Engineer: The target is a putative nitroreductase TM1586 domain-containing protein from Chloroflexi bacterium HGW-Chloroflexi-3: MAGQRRIPWEDLFFDGAWGVPLLPEGAGTYAKPLEMVRLGPSASNKQPWRIVRSERSFHFFLLRSKGYRNVMTRLAQIDDMQRLDMGIAMCHFELTARELGLTGKWGIVNHGLDFQDDQIEYSVSWVLTD

The starting binder is this nanobody: DVQLVESGGGLVQPGGSLRLSCAYSGSTSNIRGFDWYRQAPGKERELVAGIRILPPGKADSTNYADSVKGRFTISRDSAKNTVYLQMNSLKPEDTAVYYCNARVWITPHRYDYWGQGTQVTVSS

With each chain numbered sequentially, rather than by an antibody scheme, how does it sit?

Analyst: Every structure and binding verdict here comes from computation, not measurement. In the binder's CDR3, W105, T107 and P108 cover a largely hydrophobic target patch around F14, W18, L63 and I120. CDR1 and CDR2 meet the target loop from G19 to P21. Binder R52, R103 and R110 form salt bridges with the target's acidic helical pair, E10 and D11.

Engineer: Take L54N+P55T+P108M+R110N. Binder L54 and P55 touch target P21 and V20, P108 rests against L63, D117 and I120, and R110 pairs with D11.

Analyst: Predicted affinity falls, and no reliable pose emerges. Losing nonpolar contacts and a salt bridge could both contribute. The starting design remains the baseline.

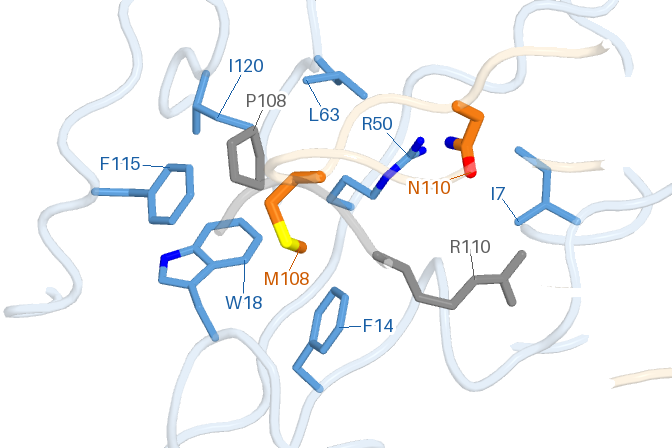
P108M+R110N near target W18, L63 and I120, with old side chains gray, new ones orange and target residues blue. Dashes in these pictures mark polar contacts in a single prediction; the discussion ignores those that don't recur across predictions.

Engineer: What about K58R+W105Y? In CDR2, K58 pairs with target D15 near the like-charged target R53, while W105 lies against target F14, W18 and G19.

Analyst: This candidate outperforms in silico and becomes the baseline. R58 keeps the same neighbors, Y105 touches F14 and G19 and hydrogen-bonds to target D11, and binder P108 gains contact with W18. The new hydroxyl may help, but neither mutation is isolated.

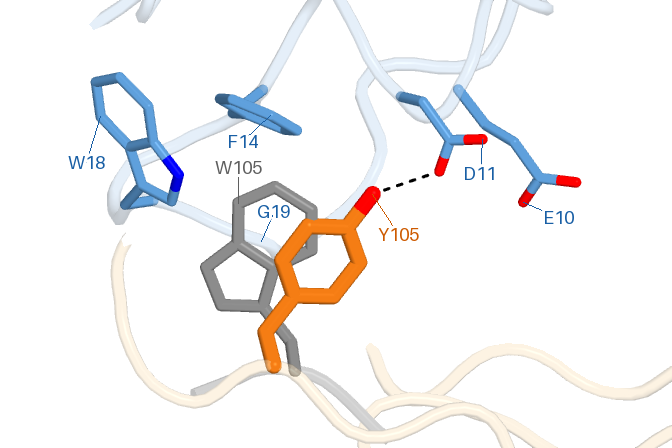
W105Y beside target D11, F14, W18 and G19.

Engineer: Consider R52W+I53S+R103E+Y105H. Both arginines pair with target E10, R103 and Y105 engage D11, and binder I53 grazes P21.

Analyst: Predicted affinity decreases sharply, with no dependable pose. Removing two positive charges and placing a glutamate beside the acidic helix probably turns attraction into repulsion.

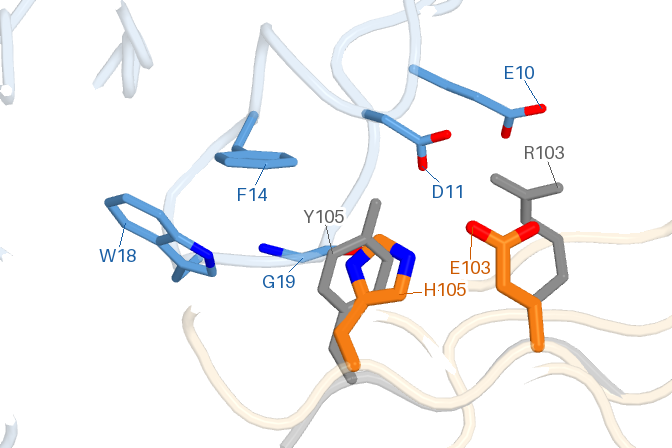
Y105H+R103E overlaid on the baseline pose, near target E10 and D11.

Engineer: And P55A alone? That CDR2 proline rests on target V20.

Analyst: It is predicted to improve binding greatly, and is carried forward. A55 sits against target D15, while binder L54 settles onto target P21 and L23. Removing proline's constraining ring may let the loop seat more closely.

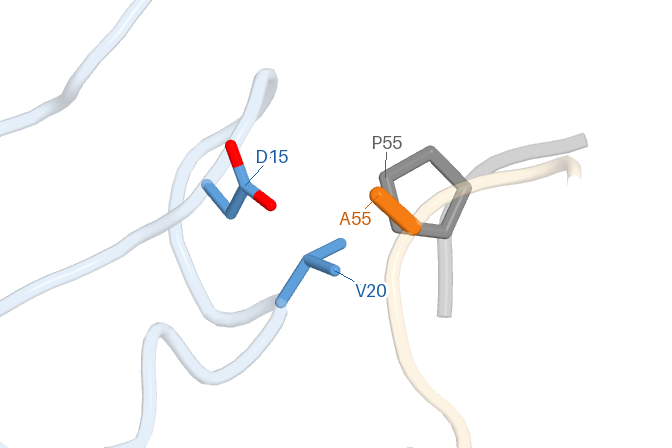
P55A with target D15 and V20.

Engineer: How does R32F+Y105W+T107N+H109Y fare? In CDR1, R32 touches target G19 and V20. Y105 hydrogen-bonds to target D11, T107 meets W18 and F115, and H109 hydrogen-bonds to Q119.

Analyst: Predicted affinity rises, making this the baseline. F32 spans target G19, V20 and P21. The restored W105 covers D11, F14, W18 and G19, hydrogen-bonding to the G19 backbone, and N107 retains W18. Y109 lies against target L63 and K66 and hydrogen-bonds to the R64 backbone. Broader aromatic packing plausibly helps, though no single mutation can take the credit.

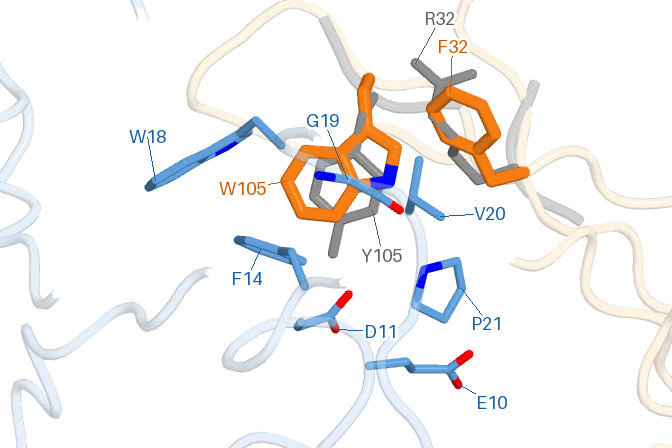
Y105W+R32F along target F14, W18, G19, V20 and P21.

Engineer: What happens with R110W? The arginine forms a salt bridge with target D11.

Analyst: It is computed to be strongly unfavorable, and the binder cannot be placed with confidence. This single change suggests that the position needs its positive charge, cannot accommodate a bulky ring, or both.

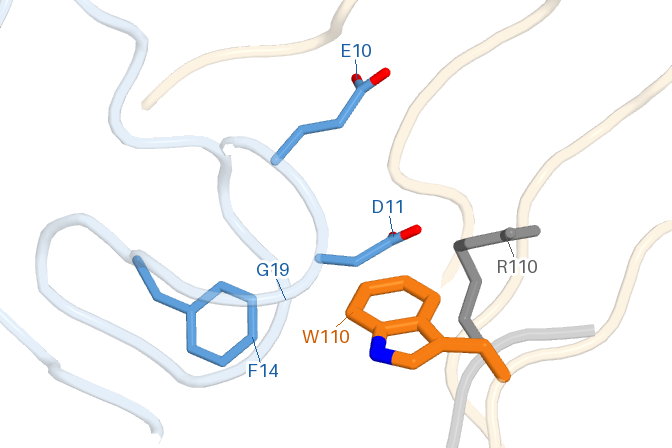
R110W overlaid on the baseline pose, near target D11 and F14.

Engineer: Take R58I+Y109W. R58 now only brushes target D15 and G26, while Y109 engages L63, R64 and K66.

Analyst: The candidate underperforms badly in silico and has no convincing pose. Since R58 makes so little contact, losing tyrosine's fit seems the likelier cause, though charge could matter too.

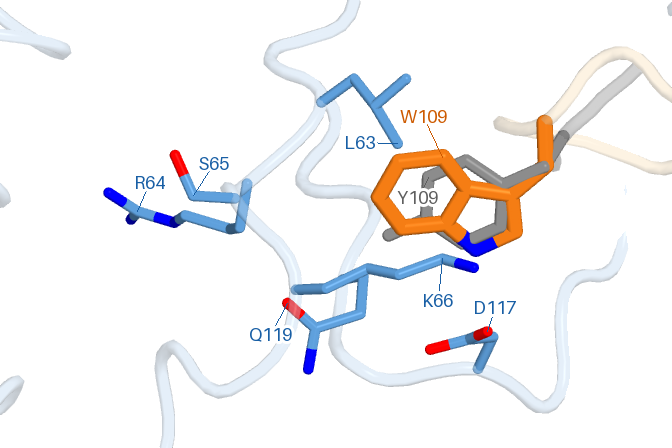
Y109W overlaid on the baseline pose, beside target L63, R64 and K66.

Engineer: What of W105A+P108G+Y109F+Y111M, all in CDR3? W105 and P108 cover the hydrophobic patch, and the four hydrogen-bond to target G19, W18, R64 and K66, respectively.

Analyst: Predicted affinity falls steeply, leaving the pose uncertain. Alanine and glycine offer little surface to bury, and both tyrosine hydroxyls disappear, so several anchors probably fail together.

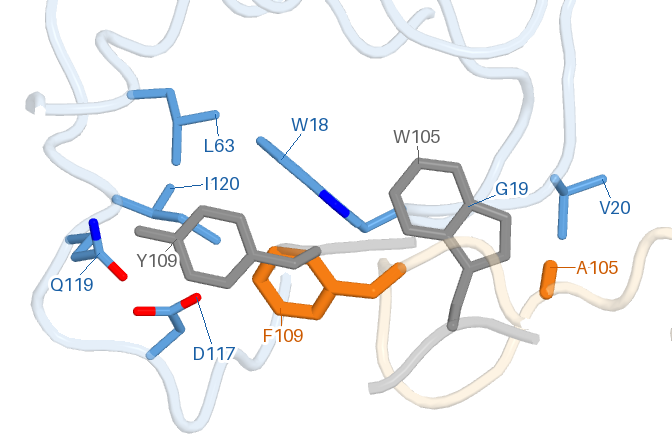
Y109F+W105A with target W18, G19 and L63.

Engineer: And I53D+N107P+P108V+Y109H? Binder I53 skims target V20 and P21, N107 and P108 touch W18, and Y109 rests on L63 and K66.

Analyst: These are predicted to impair binding severely, and no pose is trustworthy. Shifting the proline may reshape CDR3, while aspartate brings negative charge toward an already acidic surface.

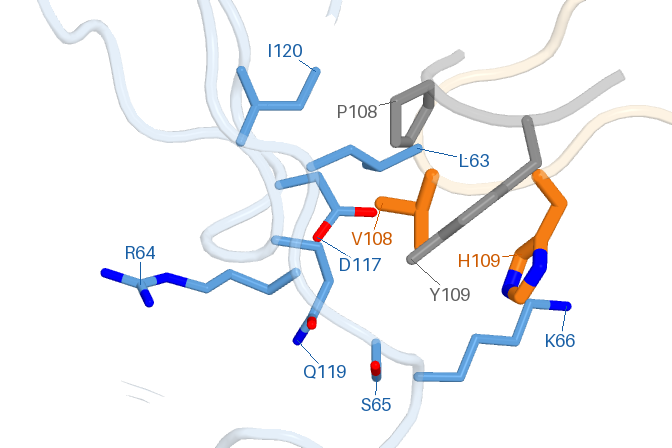
P108V+Y109H overlaid on the baseline pose, near target L63, K66 and I120.

Engineer: Consider A55W+Y109W. A55 touches target D15, and Y109 hydrogen-bonds to the target's R64 backbone.

Analyst: There is a large decrease in predicted affinity, without a reliable pose. Either tryptophan could crowd its site. Both candidates containing Y109W fare poorly, which casts suspicion on it without isolating it.

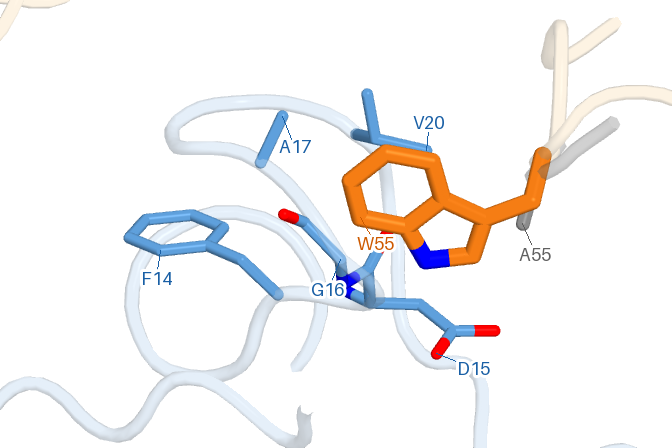
A55W overlaid on the baseline pose, beside target D15 and V20.

Engineer: How about N107D+P108R+R110H+Y111F? N107 and P108 contact target W18, R110 pairs with D11, and Y111 hydrogen-bonds to K66.

Analyst: The set is computed to be highly unfavorable. R108 gains a salt bridge to target D117 and a hydrogen bond to Q119, and the D107 backbone bonds to W18. However, H110 scarcely reaches D11, F111 has no lasting contact, and binder F32 slips off target G19 and V20. The new polar contacts apparently cannot repay those losses.

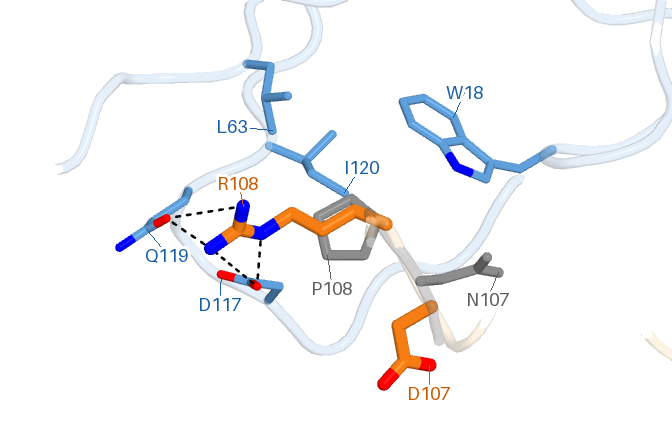
P108R+N107D among target W18, D117 and Q119.

Engineer: Take L54M+A55F+R103Q+W105I. L54 lies on target P21 and L23, A55 meets D15, R103 bridges E10 and D11, and W105 covers F14, W18 and G19.

Analyst: Predicted affinity falls a long way, and no credible pose results. Glutamine cannot form the salt bridges, isoleucine lacks tryptophan's broad face, and phenylalanine may crowd target D15, so the damage probably has several sources.

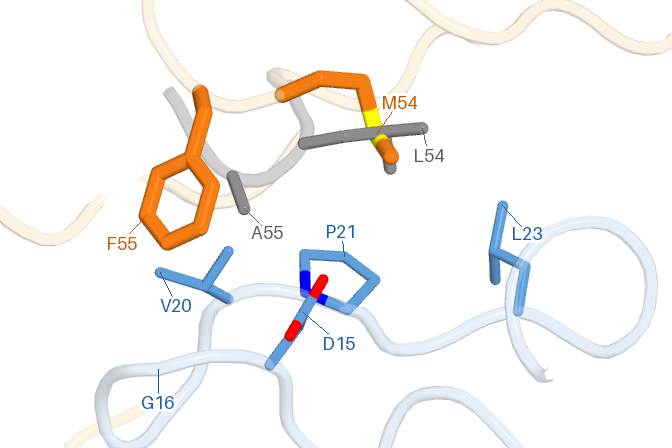
A55F+L54M overlaid on the baseline pose, near target D15, P21 and L23.

Engineer: What does F32H+R52H+I53M+A55M do? F32 covers target G19 through P21, R52 pairs with E10, I53 grazes V20 and P21, and A55 meets D15.

Analyst: It underperforms the baseline by a wide margin in silico. H32 loses P21, while the methionines keep similar contacts. H52 touches target E10, P21 and L23 without a salt bridge, and binder R103 loses its bridges too. Weaker charge pairing at the helix is a likely explanation.

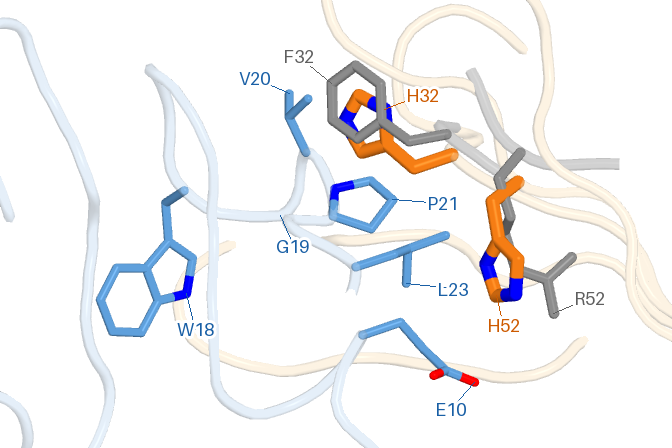
F32H+R52H near target E10, V20, P21 and L23.

Engineer: And F32W alone? The phenylalanine lies across target G19, V20 and P21.

Analyst: Predicted affinity is essentially unchanged, so the baseline keeps F32. W32 touches the same three residues, while binder Y109 loses its hydrogen bond to the target's R64 backbone. The site seems to accept a larger aromatic ring without rewarding it.

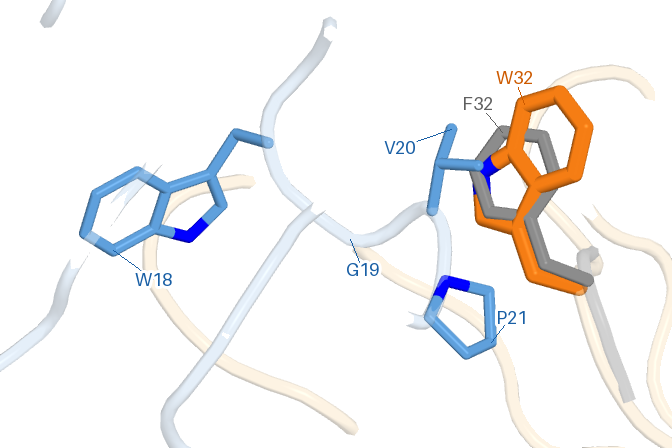
F32W beside target G19, V20 and P21.

Engineer: Consider F32L+L54A+R103Q+Y111F. F32 and L54 both touch target P21, R103 pairs with E10 and D11, and Y111 hydrogen-bonds to K66.

Analyst: Together they are predicted to impair binding heavily, with the pose left unresolved. Two nonpolar side chains shrink while a charge and a hydroxyl vanish, which plausibly erodes packing and polar contacts at once.

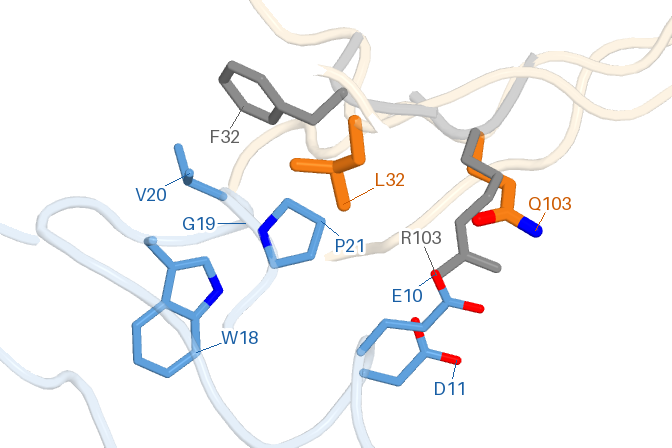
F32L+R103Q overlaid on the baseline pose, near target E10, D11, V20 and P21.

Engineer: What about F32V+L54M? F32 spans target G19 through P21, and L54 rests on P21 and L23.

Analyst: Predicted affinity decreases greatly. M54 keeps leucine's partners, but V32 reaches only G19. Binder A55 leaves target D15, and W105 and P108 lose their hydrogen bonds to target G19 and W18. The smaller side chain at 32 is the likelier cause, although it is not tested alone.

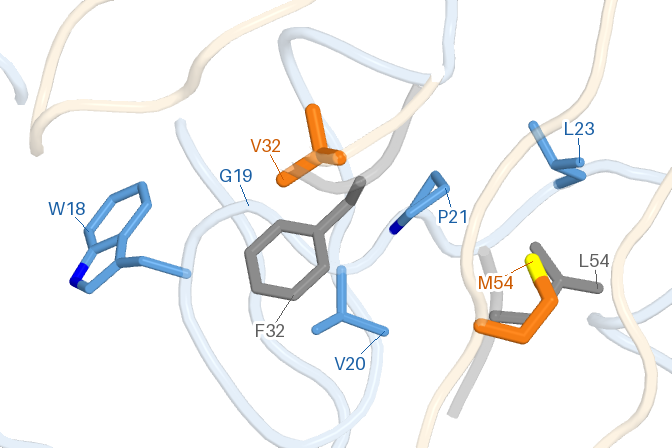
L54M+F32V along target G19, V20, P21 and L23.

Engineer: How does N107F fare? That CDR3 asparagine sits against target W18.

Analyst: It is computed to be unfavorable. F107 reaches target W18, F115 and I120, and binder Y109 adds target S65 and Q119. Meanwhile, binder F32 trades target G19 and V20 for E10, and binder R52 loses target P21. The extra bulk may tilt the nanobody away from that loop.

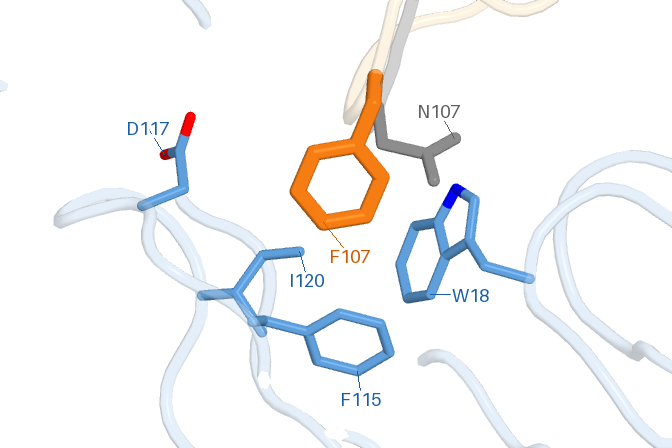
N107F among target W18, F115 and I120.

Engineer: And A55G+R103Q+W105Y+Y111W? A55 touches target D15, R103 bridges E10 and D11, and W105 and Y111 hydrogen-bond to target G19 and K66.

Analyst: This candidate underperforms severely in silico, with no dependable pose. Tyrosine at 105 is tolerated in an earlier baseline, so the other mutations are more suspect. Every candidate with R103Q fares badly, which suggests that its charge matters, though none isolates it.

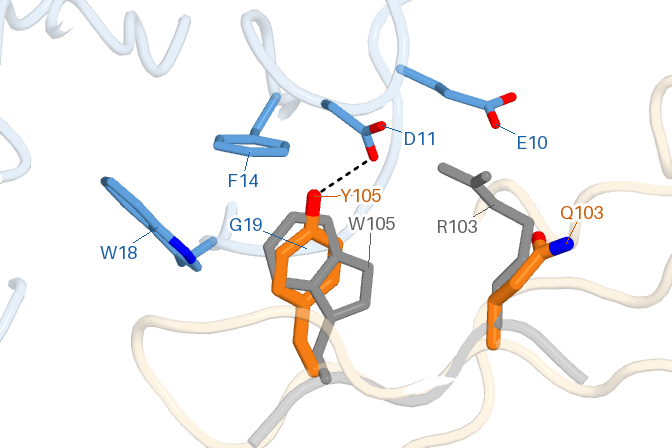
W105Y+R103Q near target E10, D11, F14 and W18.

Engineer: Which design comes out best overall?

Analyst: The one carrying R32F+P55A+K58R+T107N+H109Y, with W105 restored. It far outperforms the starting design in silico, and its interface is modelled with confidence: DVQLVESGGGLVQPGGSLRLSCAYSGSTSNIFGFDWYRQAPGKERELVAGIRILAPGRADSTNYADSVKGRFTISRDSAKNTVYLQMNSLKPEDTAVYYCNARVWINPYRYDYWGQGTQVTVSS

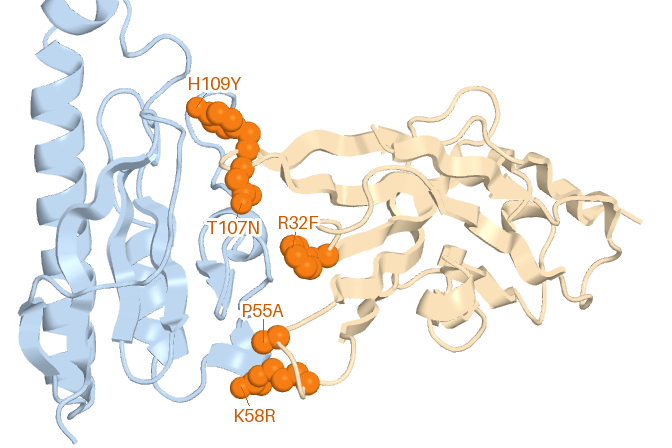
The whole final complex, with the target pale blue, the binder pale orange and side chains that differ from the start as orange spheres.

Engineer: So what does this target want from a binder?

Analyst: The predictions favor arginines at binder positions 52, 103 and 110, facing target E10 and D11. They favor W105 and P108 on the hydrophobic patch around target W18, and tyrosines at 109 and 111 beside target K66. Along the target loop from G19 to L23, they prefer phenylalanine or tryptophan at 32 and leucine at 54. Alanine at 55 gives the clearest computed gain from a single mutation.

They disfavor tryptophan at 110 and phenylalanine at 107. With less certainty, because those mutations come in groups, they also argue against removing the arginines at 52 and 103, shrinking 32 or 105, replacing P108, and enlarging 55 or 109. Extra contacts at one spot appear to be a poor trade when they pull the binder off the rest of the site.